# A nanobody against a Rickettsiaceae endonuclease

The target is an endonuclease from Rickettsiaceae, or possibly one domain of it. The site combines a β-strand, helical and loop segments near the C-terminus, and a loop near the N-terminus.

Target sequence: MTFFVSCKFMKQPIVYIVTNKKNGILYTGVTSNLIKRVYQHKNDIIRGFSKKYNCKILVFYEIHETMNSVINREKQIKAGSRDKKIKLIEQTNINWDDLYNEIIL

Starting nanobody (VHH): EVQLVESGGGLVQPGGSLRLSCAASGFNFSIYHMSWVRQAPGKGLEWVADIGPSGKRIYYVDSVKGRFTISRDNAKKSLYLQMNSLRAEDTAVYYCARGKGPSPSVDNIDHRGQGTLVTVSS

In silico complex, binder last:
Amino acid sequence: MTFFVSCKFMKQPIVYIVTNKKNGILYTGVTSNLIKRVYQHKNDIIRGFSKKYNCKILVFYEIHETMNSVINREKQIKAGSRDKKIKLIEQTNINWDDLYNEIIL
Amino acid sequence: EVQLVESGGGLVQPGGSLRLSCAASGFNFSIYHMSWVRQAPGKGLEWVADIGPSGKRIYYVDSVKGRFTISRDNAKKSLYLQMNSLRAEDTAVYYCARGKGPSPSVDNIDHRGQGTLVTVSS
Repeated sequence: MTFFVSCKFMKQPIVYIVTNKKNGILYTGVTSNLIKRVYQHKNDIIRGFSKKYNCKILVFYEIHETMNSVINREKQIKAGSRDKKIKLIEQTNINWDDLYNEIIL
Repeated sequence: EVQLVESGGGLVQPGGSLRLSCAASGFNFSIYHMSWVRQAPGKGLEWVADIGPSGKRIYYVDSVKGRFTISRDNAKKSLYLQMNSLRAEDTAVYYCARGKGPSPSVDNIDHRGQGTLVTVSS
């Protein structure tokens, strides 16, 4: 009998963007557990920039097969203009809905 | 290993209905956006519908709105497409596809199945 869902299935490299409001401050991060990481943002457990600007709304994520791939993608997104980040968000999330309720099961 | 296996295709008259199914294995189905894409004879891939992990975010190409319904069952790791009021233009090979994120485009797809043929003809 297995104890848990394997850590392999819970550890997927994911790049994400959280914000404080529509067209607000954008924070880009990487995690291996998106649900846990967004929960931590929402409960002020993550210190620094995202806590300072109250970035708690998950507006974008992208799942990768490897940590190397997701780190490269994070760098690409962070290097892009604000307009490019907004375009990335709005291609599938025009209203900046909080995607957290979509990923919690 | 990621596997997506489509079924439910066939020959149907215009105005008829079909229900496509896709069995998924080898990955955590419940965290991915899933899509149906199709390829008509002699044409490129067209995305048709997309559904988010919880089933709350759903997208359709305009040509199928009101006629097609995408759904999923995360417990059974299955994706469905109910196709009603079928037209000759819907004739295509239909593919189950997995997306990297919430974008309903062919560029967001990282895996697809072998496809199931739907033929709408008198």

Nothing here was measured: the structures are predictions, and every statement about binding is inferred from them. Numbering is sequential along each chain and follows no antibody scheme.

In the starting model, the binder's CDR3 meets the strand at target I63 and reaches across to target T92. CDR2 sits against target E102, while CDR1 contacts target Q12, I63 and E102. Each mutant is built on the current lead, initially this design, and compared with it.

## CDR1 and its neighbours

The first mutant combines I31G with Y59R. In CDR1, I31 grazes target Q12, Y61 and I63, while Y59 in CDR2 hydrogen-bonds to the backbone of target T92. The pair is expected to reduce affinity. No reliable pose emerges, so I can only suggest that flexible arginine is a poor stand-in for a hydroxyl held on a rigid ring.

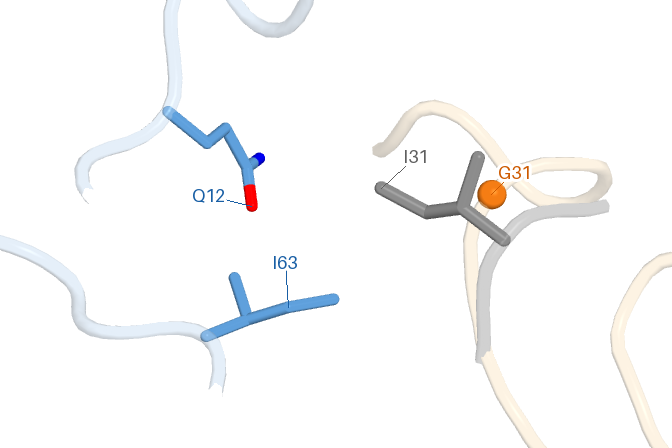
I31G near target Q12 and I63, with the old side chain gray, the new one orange and target residues blue. The close-ups each come from a single predicted structure, whose polar contacts are dashed; the description keeps to bonds found in a majority of the models.

Next, I31M replaces the same lightly engaged isoleucine, and G52K replaces a CDR2 glycine that just reaches target E102. Expected affinity falls, and the nanobody cannot be placed with confidence. Lysine beside glutamate looks attractive, but there may be no room for it.

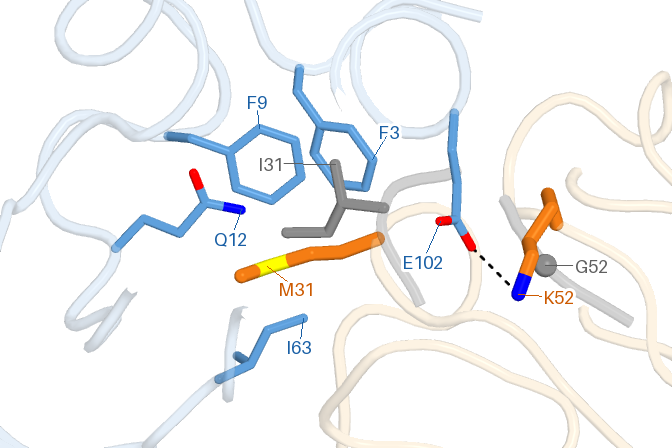
I31M and G52K, with target Q12, I63 and E102.

S30I, Y32S and P102L come together. S30 skims target L105, Y32 hydrogen-bonds to target Q12 and rests on I63, and the backbone of P102 in CDR3 bonds to target T92. This set is expected to reduce affinity sharply and yields no dependable complex. Losing tyrosine's reach and packing surface is one plausible cause.

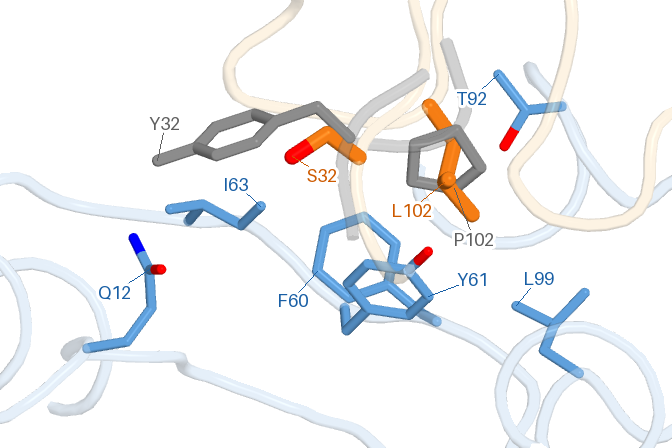
P102L and Y32S, with target Q12, Y61, I63 and T92.

## Facing the target's strand

H33P replaces a CDR1 histidine that hydrogen-bonds to target E102, and G101T a CDR3 glycine in faint contact with target Y61 and E62. Together they are expected to enhance affinity, and this mutant becomes the current lead. T101 hydrogen-bonds to the backbone of target Y61 and packs against E62, whereas P33 only brushes target Y61 and I63. In CDR2, S54 gains a bond to the backbone of target E102, and R57 loses its bond to that of target T92. Threonine, small, polar and β-branched, plausibly suits an exposed strand, although proline may contribute by stiffening CDR1.

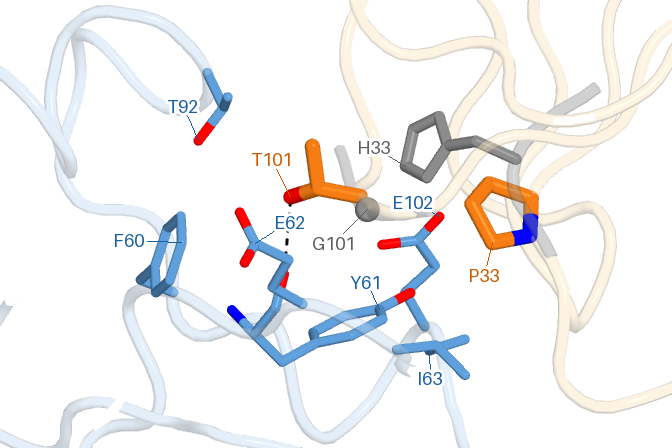
G101T and H33P, with target Y61, E62, I63 and E102.

On this lead, N28T changes a CDR1 residue with no stable target contact, and P102M a proline now resting on target Y61. Affinity is expected to stay about the same, so neither is kept. M102 lies against target T92 and bonds to it through the binder backbone. Binder R57 and Y59 also engage that threonine, while S103 lets go of it. The added contacts bring no evident net benefit.

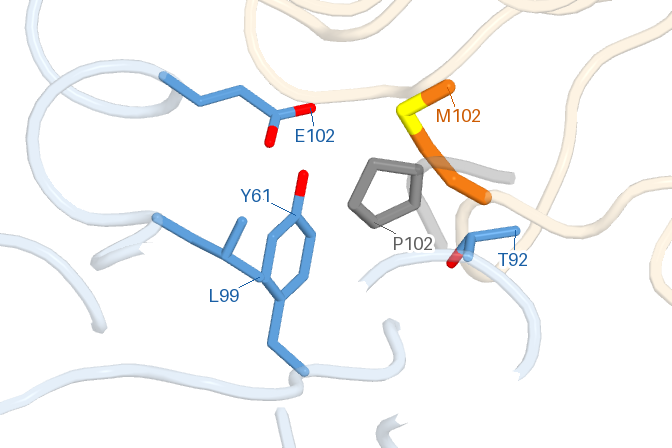
P102M, with target Y61, T92, L99 and E102.

N28T is then combined with P33H and G99A. Neither N28 nor G99, in CDR3, holds a target contact, and P33 lies lightly against target Y61 and I63. The combination is expected to reduce affinity. H33 recovers its hydrogen bond to target E102, but S54 loses its bonds to that residue's backbone. Histidine may therefore interfere with how CDR2 sits, though the other substitutions cloud that reading.

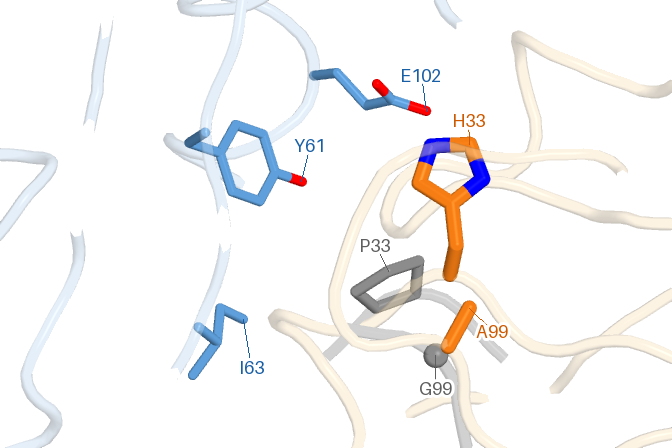
P33H and G99A, with target Y61, I63 and E102.

## CDR2 and the target's C-terminal region

Y32N, K56H and R57H all alter contacting residues. Y32 leans on target I63, K56 bonds to the backbone of target N101, and R57 forms a salt bridge with target D97 while lying across L99 and E102. A large reduction in affinity is expected, with no trustworthy pose. Histidine is shorter than lysine or arginine and mostly neutral, so it probably serves this acidic patch poorly.

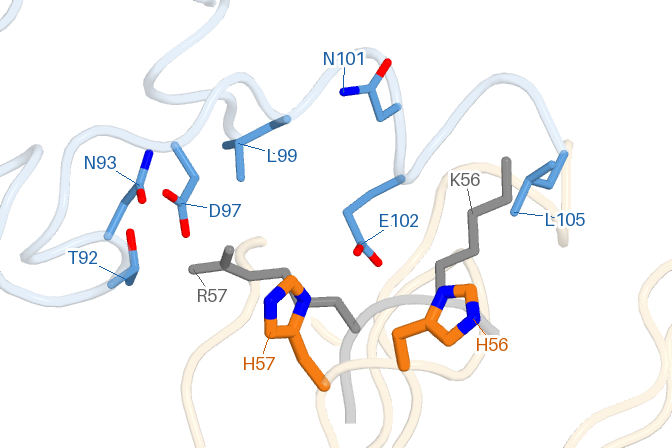
R57H and K56H, with target D97, L99, N101 and E102.

Another mutant carries P53N in CDR2, with S103Y and N108E in CDR3. P53 sits against target E102, and S103 against target T92, which N108 scarcely reaches. These substitutions are expected to reduce affinity greatly. Without a credible complex the cause is unclear, but asparagine would relax the backbone constraint that proline imposes.

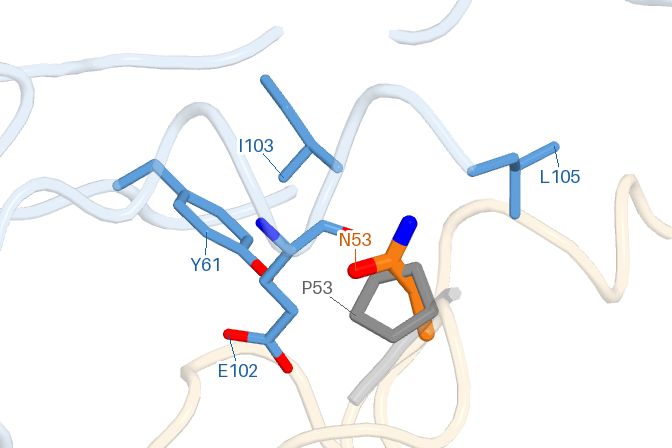
P53N, with target Y61, E102, I103 and L105.

P53Y replaces the same proline beside target E102, this time with K100I in CDR3, where the lysine pairs backbone to backbone with target I63. Expected affinity drops steeply, and the binding mode is unresolved. Isoleucine retains the atoms for that hydrogen bond, so any harm from it would presumably involve shape or lost charge. The bulky tyrosine could equally be responsible.

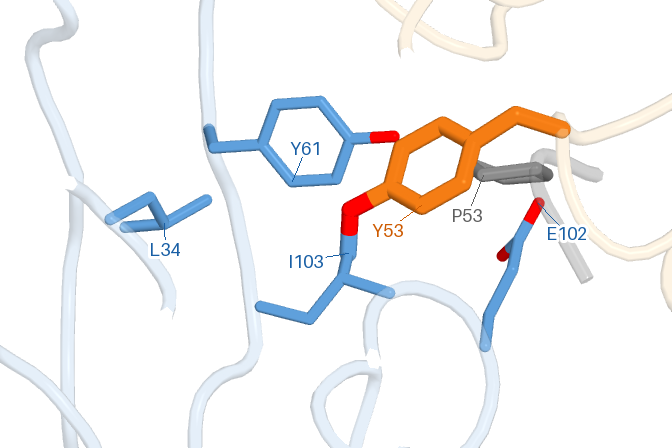
P53Y, with target L34, Y61, E102 and I103.

I31Q, S54D and P102M span all three loops. In the current lead, I31 packs against target Q12 and I63, S54 contacts target E102 and bonds to its backbone, and P102 rests on target Y61. The mutant is expected to enhance affinity and takes over as the current lead.

The pose shifts. Q31 makes only glancing contacts, D54 lies against target E102 and L105 despite the neighbouring negative charge, and M102 engages target T92 through packing and a backbone hydrogen bond. Binder R57 moves its salt bridge from target D97 to E102 and bonds to both the side chain and backbone of target T92. The repositioned arginine may offset the repulsion between the acids. Since P102M made little difference alongside N28T, any benefit from it seems to depend on its partners.

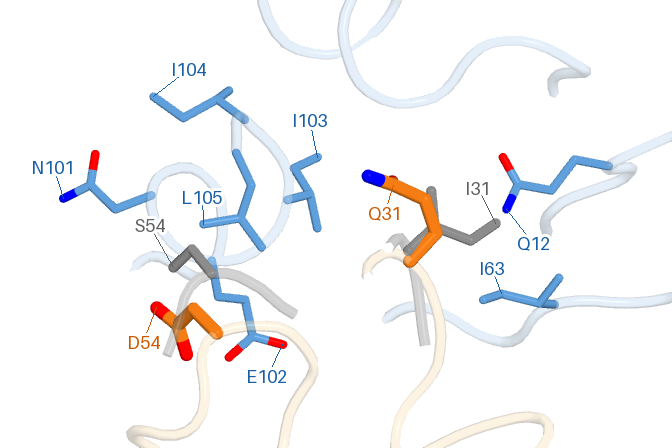
S54D and I31Q, with target Q12, I63, E102 and L105.

## CDR3 and the edges of the site

K100A, M102T and S103Q all fall in CDR3. K100 packs and pairs backbones with target I63, M102 holds target T92, and S103 grazes target Q91 and T92. The set is expected to reduce affinity severely, and no convincing pose is found. Shortening binder residues 100 and 102 may remove the packing that supports their backbone hydrogen bonds.

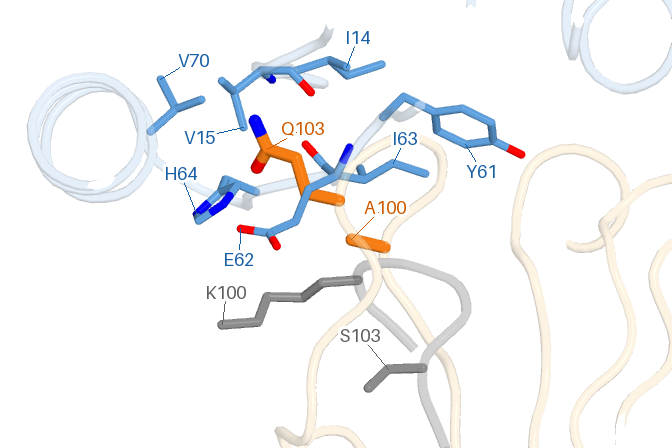
K100A and S103Q laid onto the earlier design's pose, with target Y61, E62, I63 and H64.

Y32M, P33V and T101L change residues facing the strand. Y32 packs against target I63, P33 just reaches it, and T101 contacts target F60 and E62 while bonding to the Y61 backbone. Here the expected loss of affinity is large, with no reliable structure to inspect. Leucine is bulkier than threonine and has no hydroxyl, a likely handicap beside exposed backbone, though the tyrosine ring is lost too.

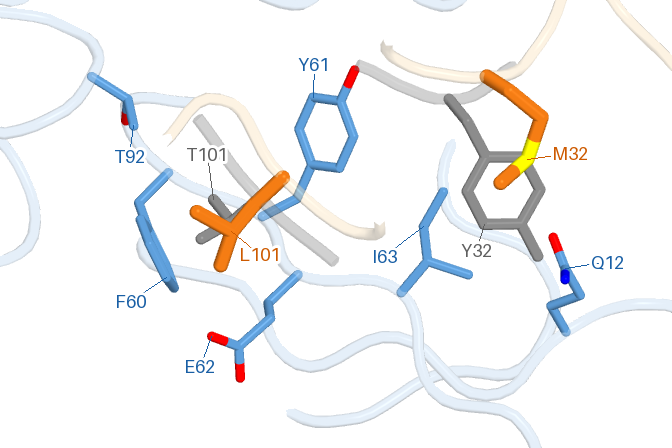
T101L and Y32M, with target F60, Y61, E62 and I63.

N28V and D54L put hydrophobic side chains in place of the unengaged N28 and of D54, which lies against target E102 and L105. They are expected to reduce affinity. Yet V28 now touches target M10, and L54 packs along target E102 through L105 without the charge repulsion. The cost may lie elsewhere: although R57 regains target D97, it loses its bond to the side chain of target T92, and binder Y59 and P104 stop packing against target T92 and Q91, respectively.

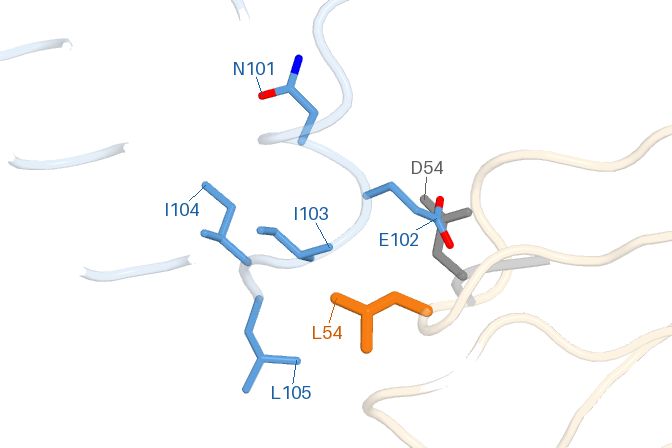
D54L, with target N101 through L105.

Now consider F27V, T101D and M102Y. F27 in CDR1 has no persistent target contact, T101 sits on target F60, Y61 and E62, and M102 on target T92. This mutant is expected to reduce affinity markedly, and its placement is uncertain. Aspartate would bring a negative charge close to target E62, and tyrosine may fit less easily than pliable methionine.

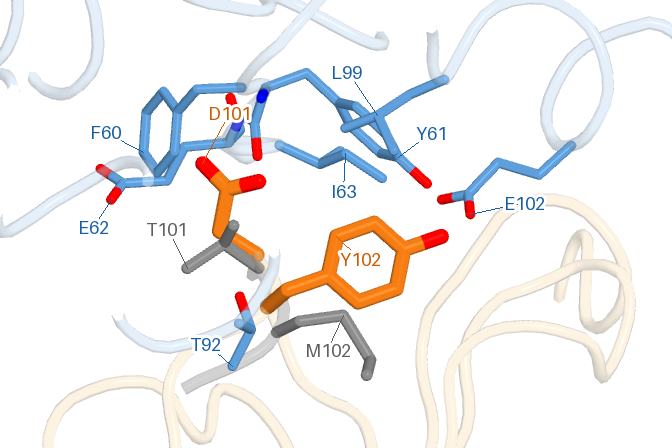
M102Y and T101D laid onto the earlier design's pose, with target F60, Y61, E62 and T92.

F27M changes the same noncontacting phenylalanine, while K100Y replaces the lysine paired with target I63. Much weaker binding is predicted, and no pose is well supported. An aromatic ring might crowd the strand pairing, or F27 might be needed to support CDR1 from within.

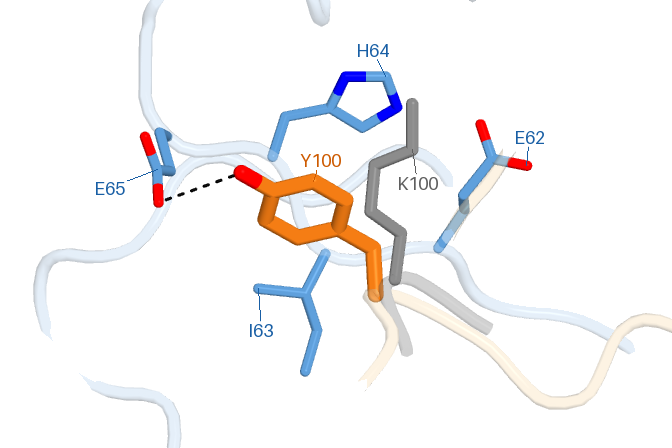
K100Y, with target E62, I63, H64 and E65.

N28T in CDR1 and G99L in CDR3 both replace residues without a lasting target contact. The pair is expected to enhance affinity, and both are carried forward in the current lead. Neither new side chain settles on the target, so the contacts do not explain the gain. Replacing glycine could restrict CDR3's flexibility, but that is conjecture.

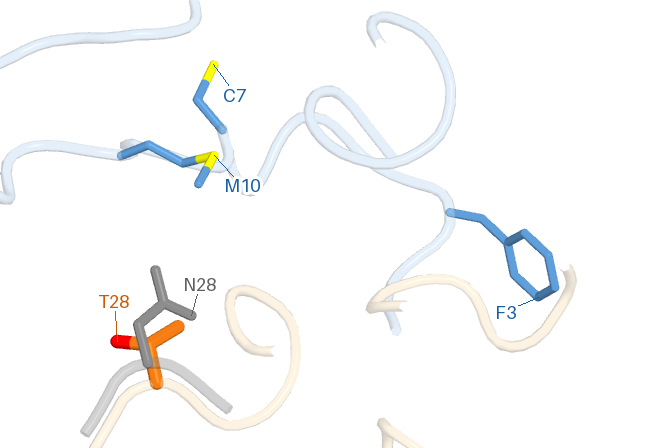
N28T, with target F3, C7 and M10.

## Around target T92 and E102

D54S and M102P restore two starting residues, replacing the aspartate against target E102 and L105 and the methionine on target T92. The reversal is expected to reduce affinity substantially. Binder S54, G55 and K56 all hydrogen-bond to target E102, and P102 returns to target Y61, but R57 loses its bonds to target T92 and its salt bridge with E102. I infer that the arrangement of R57 and M102 matters more here than additional hydrogen bonds from the CDR2 turn.

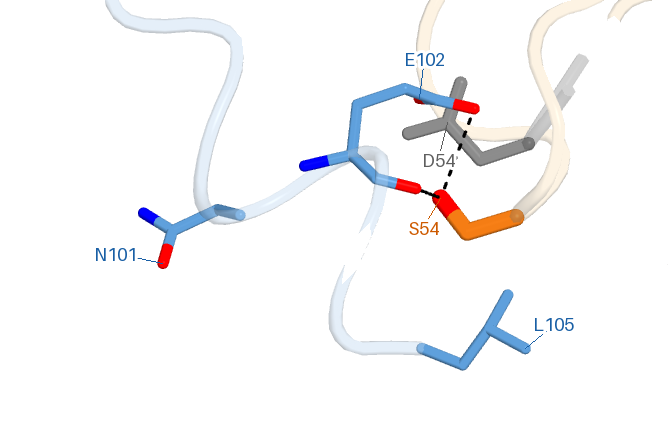
D54S, with target N101, E102 and L105.

D54S, again beside target E102 and L105, is next paired with R57H. The arginine bonds to target T92, lies on target L99 and forms the salt bridge with target E102. Expected affinity is far lower, and no dependable complex results. Histidine probably lacks both the length and the charge to link those residues.

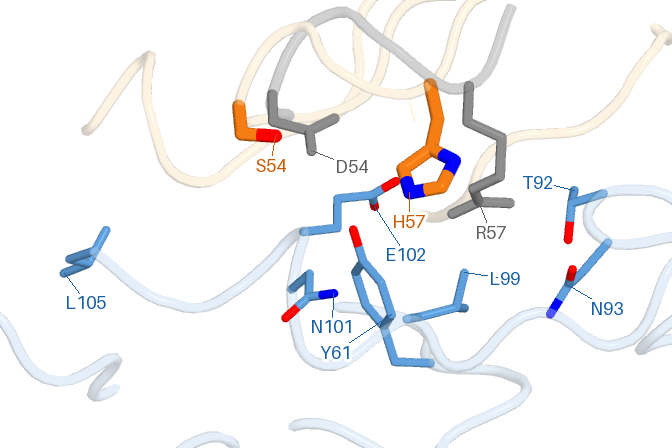
R57H and D54S, with target T92, L99, E102 and L105.

P53W, K100L and P104T replace a proline on target E102, the lysine along target E62 and I63, and a CDR3 proline on target Q91. Together they are expected to reduce affinity heavily. The pose is too uncertain to interpret, though removing both prolines could loosen the two loops.

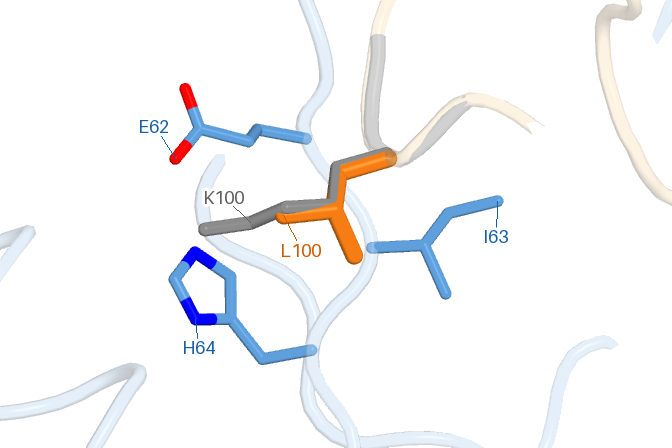
K100L laid onto the earlier design's pose, with target E62, I63 and H64.

## The interface as a whole

The best design is the lead that acquired N28T and G99L, and it also carries I31Q, H33P, S54D, G101T and P102M. Its interface is confidently modelled, and these substitutions together are expected to enhance affinity greatly over the start.

Final nanobody: EVQLVESGGGLVQPGGSLRLSCAASGFTFSQYPMSWVRQAPGKGLEWVADIGPDGKRIYYVDSVKGRFTISRDNAKKSLYLQMNSLRAEDTAVYYCARLKTMSPSVDNIDHRGQGTLVTVSS

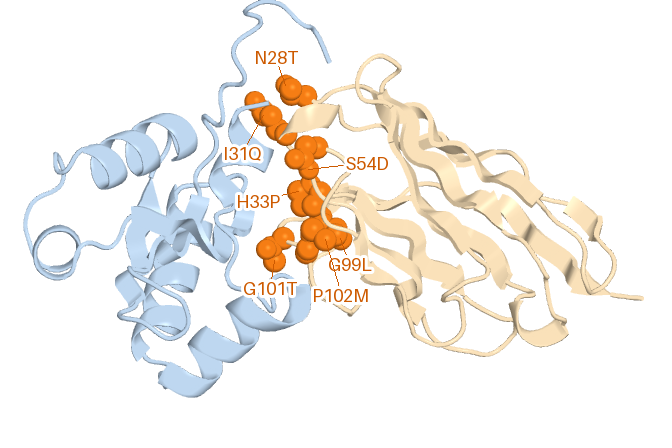
The final complex, with the target pale blue, the binder pale orange and side chains that differ from the start as orange spheres.

Along the strand, the predictions favor a binder that satisfies the target's backbone. K100 pairs with target I63, and a small, hydroxyl-bearing T101 bonds to target Y61, with R98 forming a salt bridge to target E65 nearby. CDR1 adds the aromatic Y32 on target I63 and Q12, and the polar Q31 against target F9, M10 and Q12.

Toward the target's C-terminus, they favor keeping hold of target T92 with a long, cationic R57, a tyrosine at 59 and a flexible methionine at 102. P53 and D54 sit against target E102, where the like charge appears tolerable with R57 close by.

The predictions argue against replacing binder Y32, P53, R57 or K100, and against leucine or aspartate at 101. Every mutant with such a change is expected to lose much affinity, though each carries other substitutions too. They also discourage adding hydrophobic packing or hydrogen bonds around binder position 54 when contact with target T92 is the price.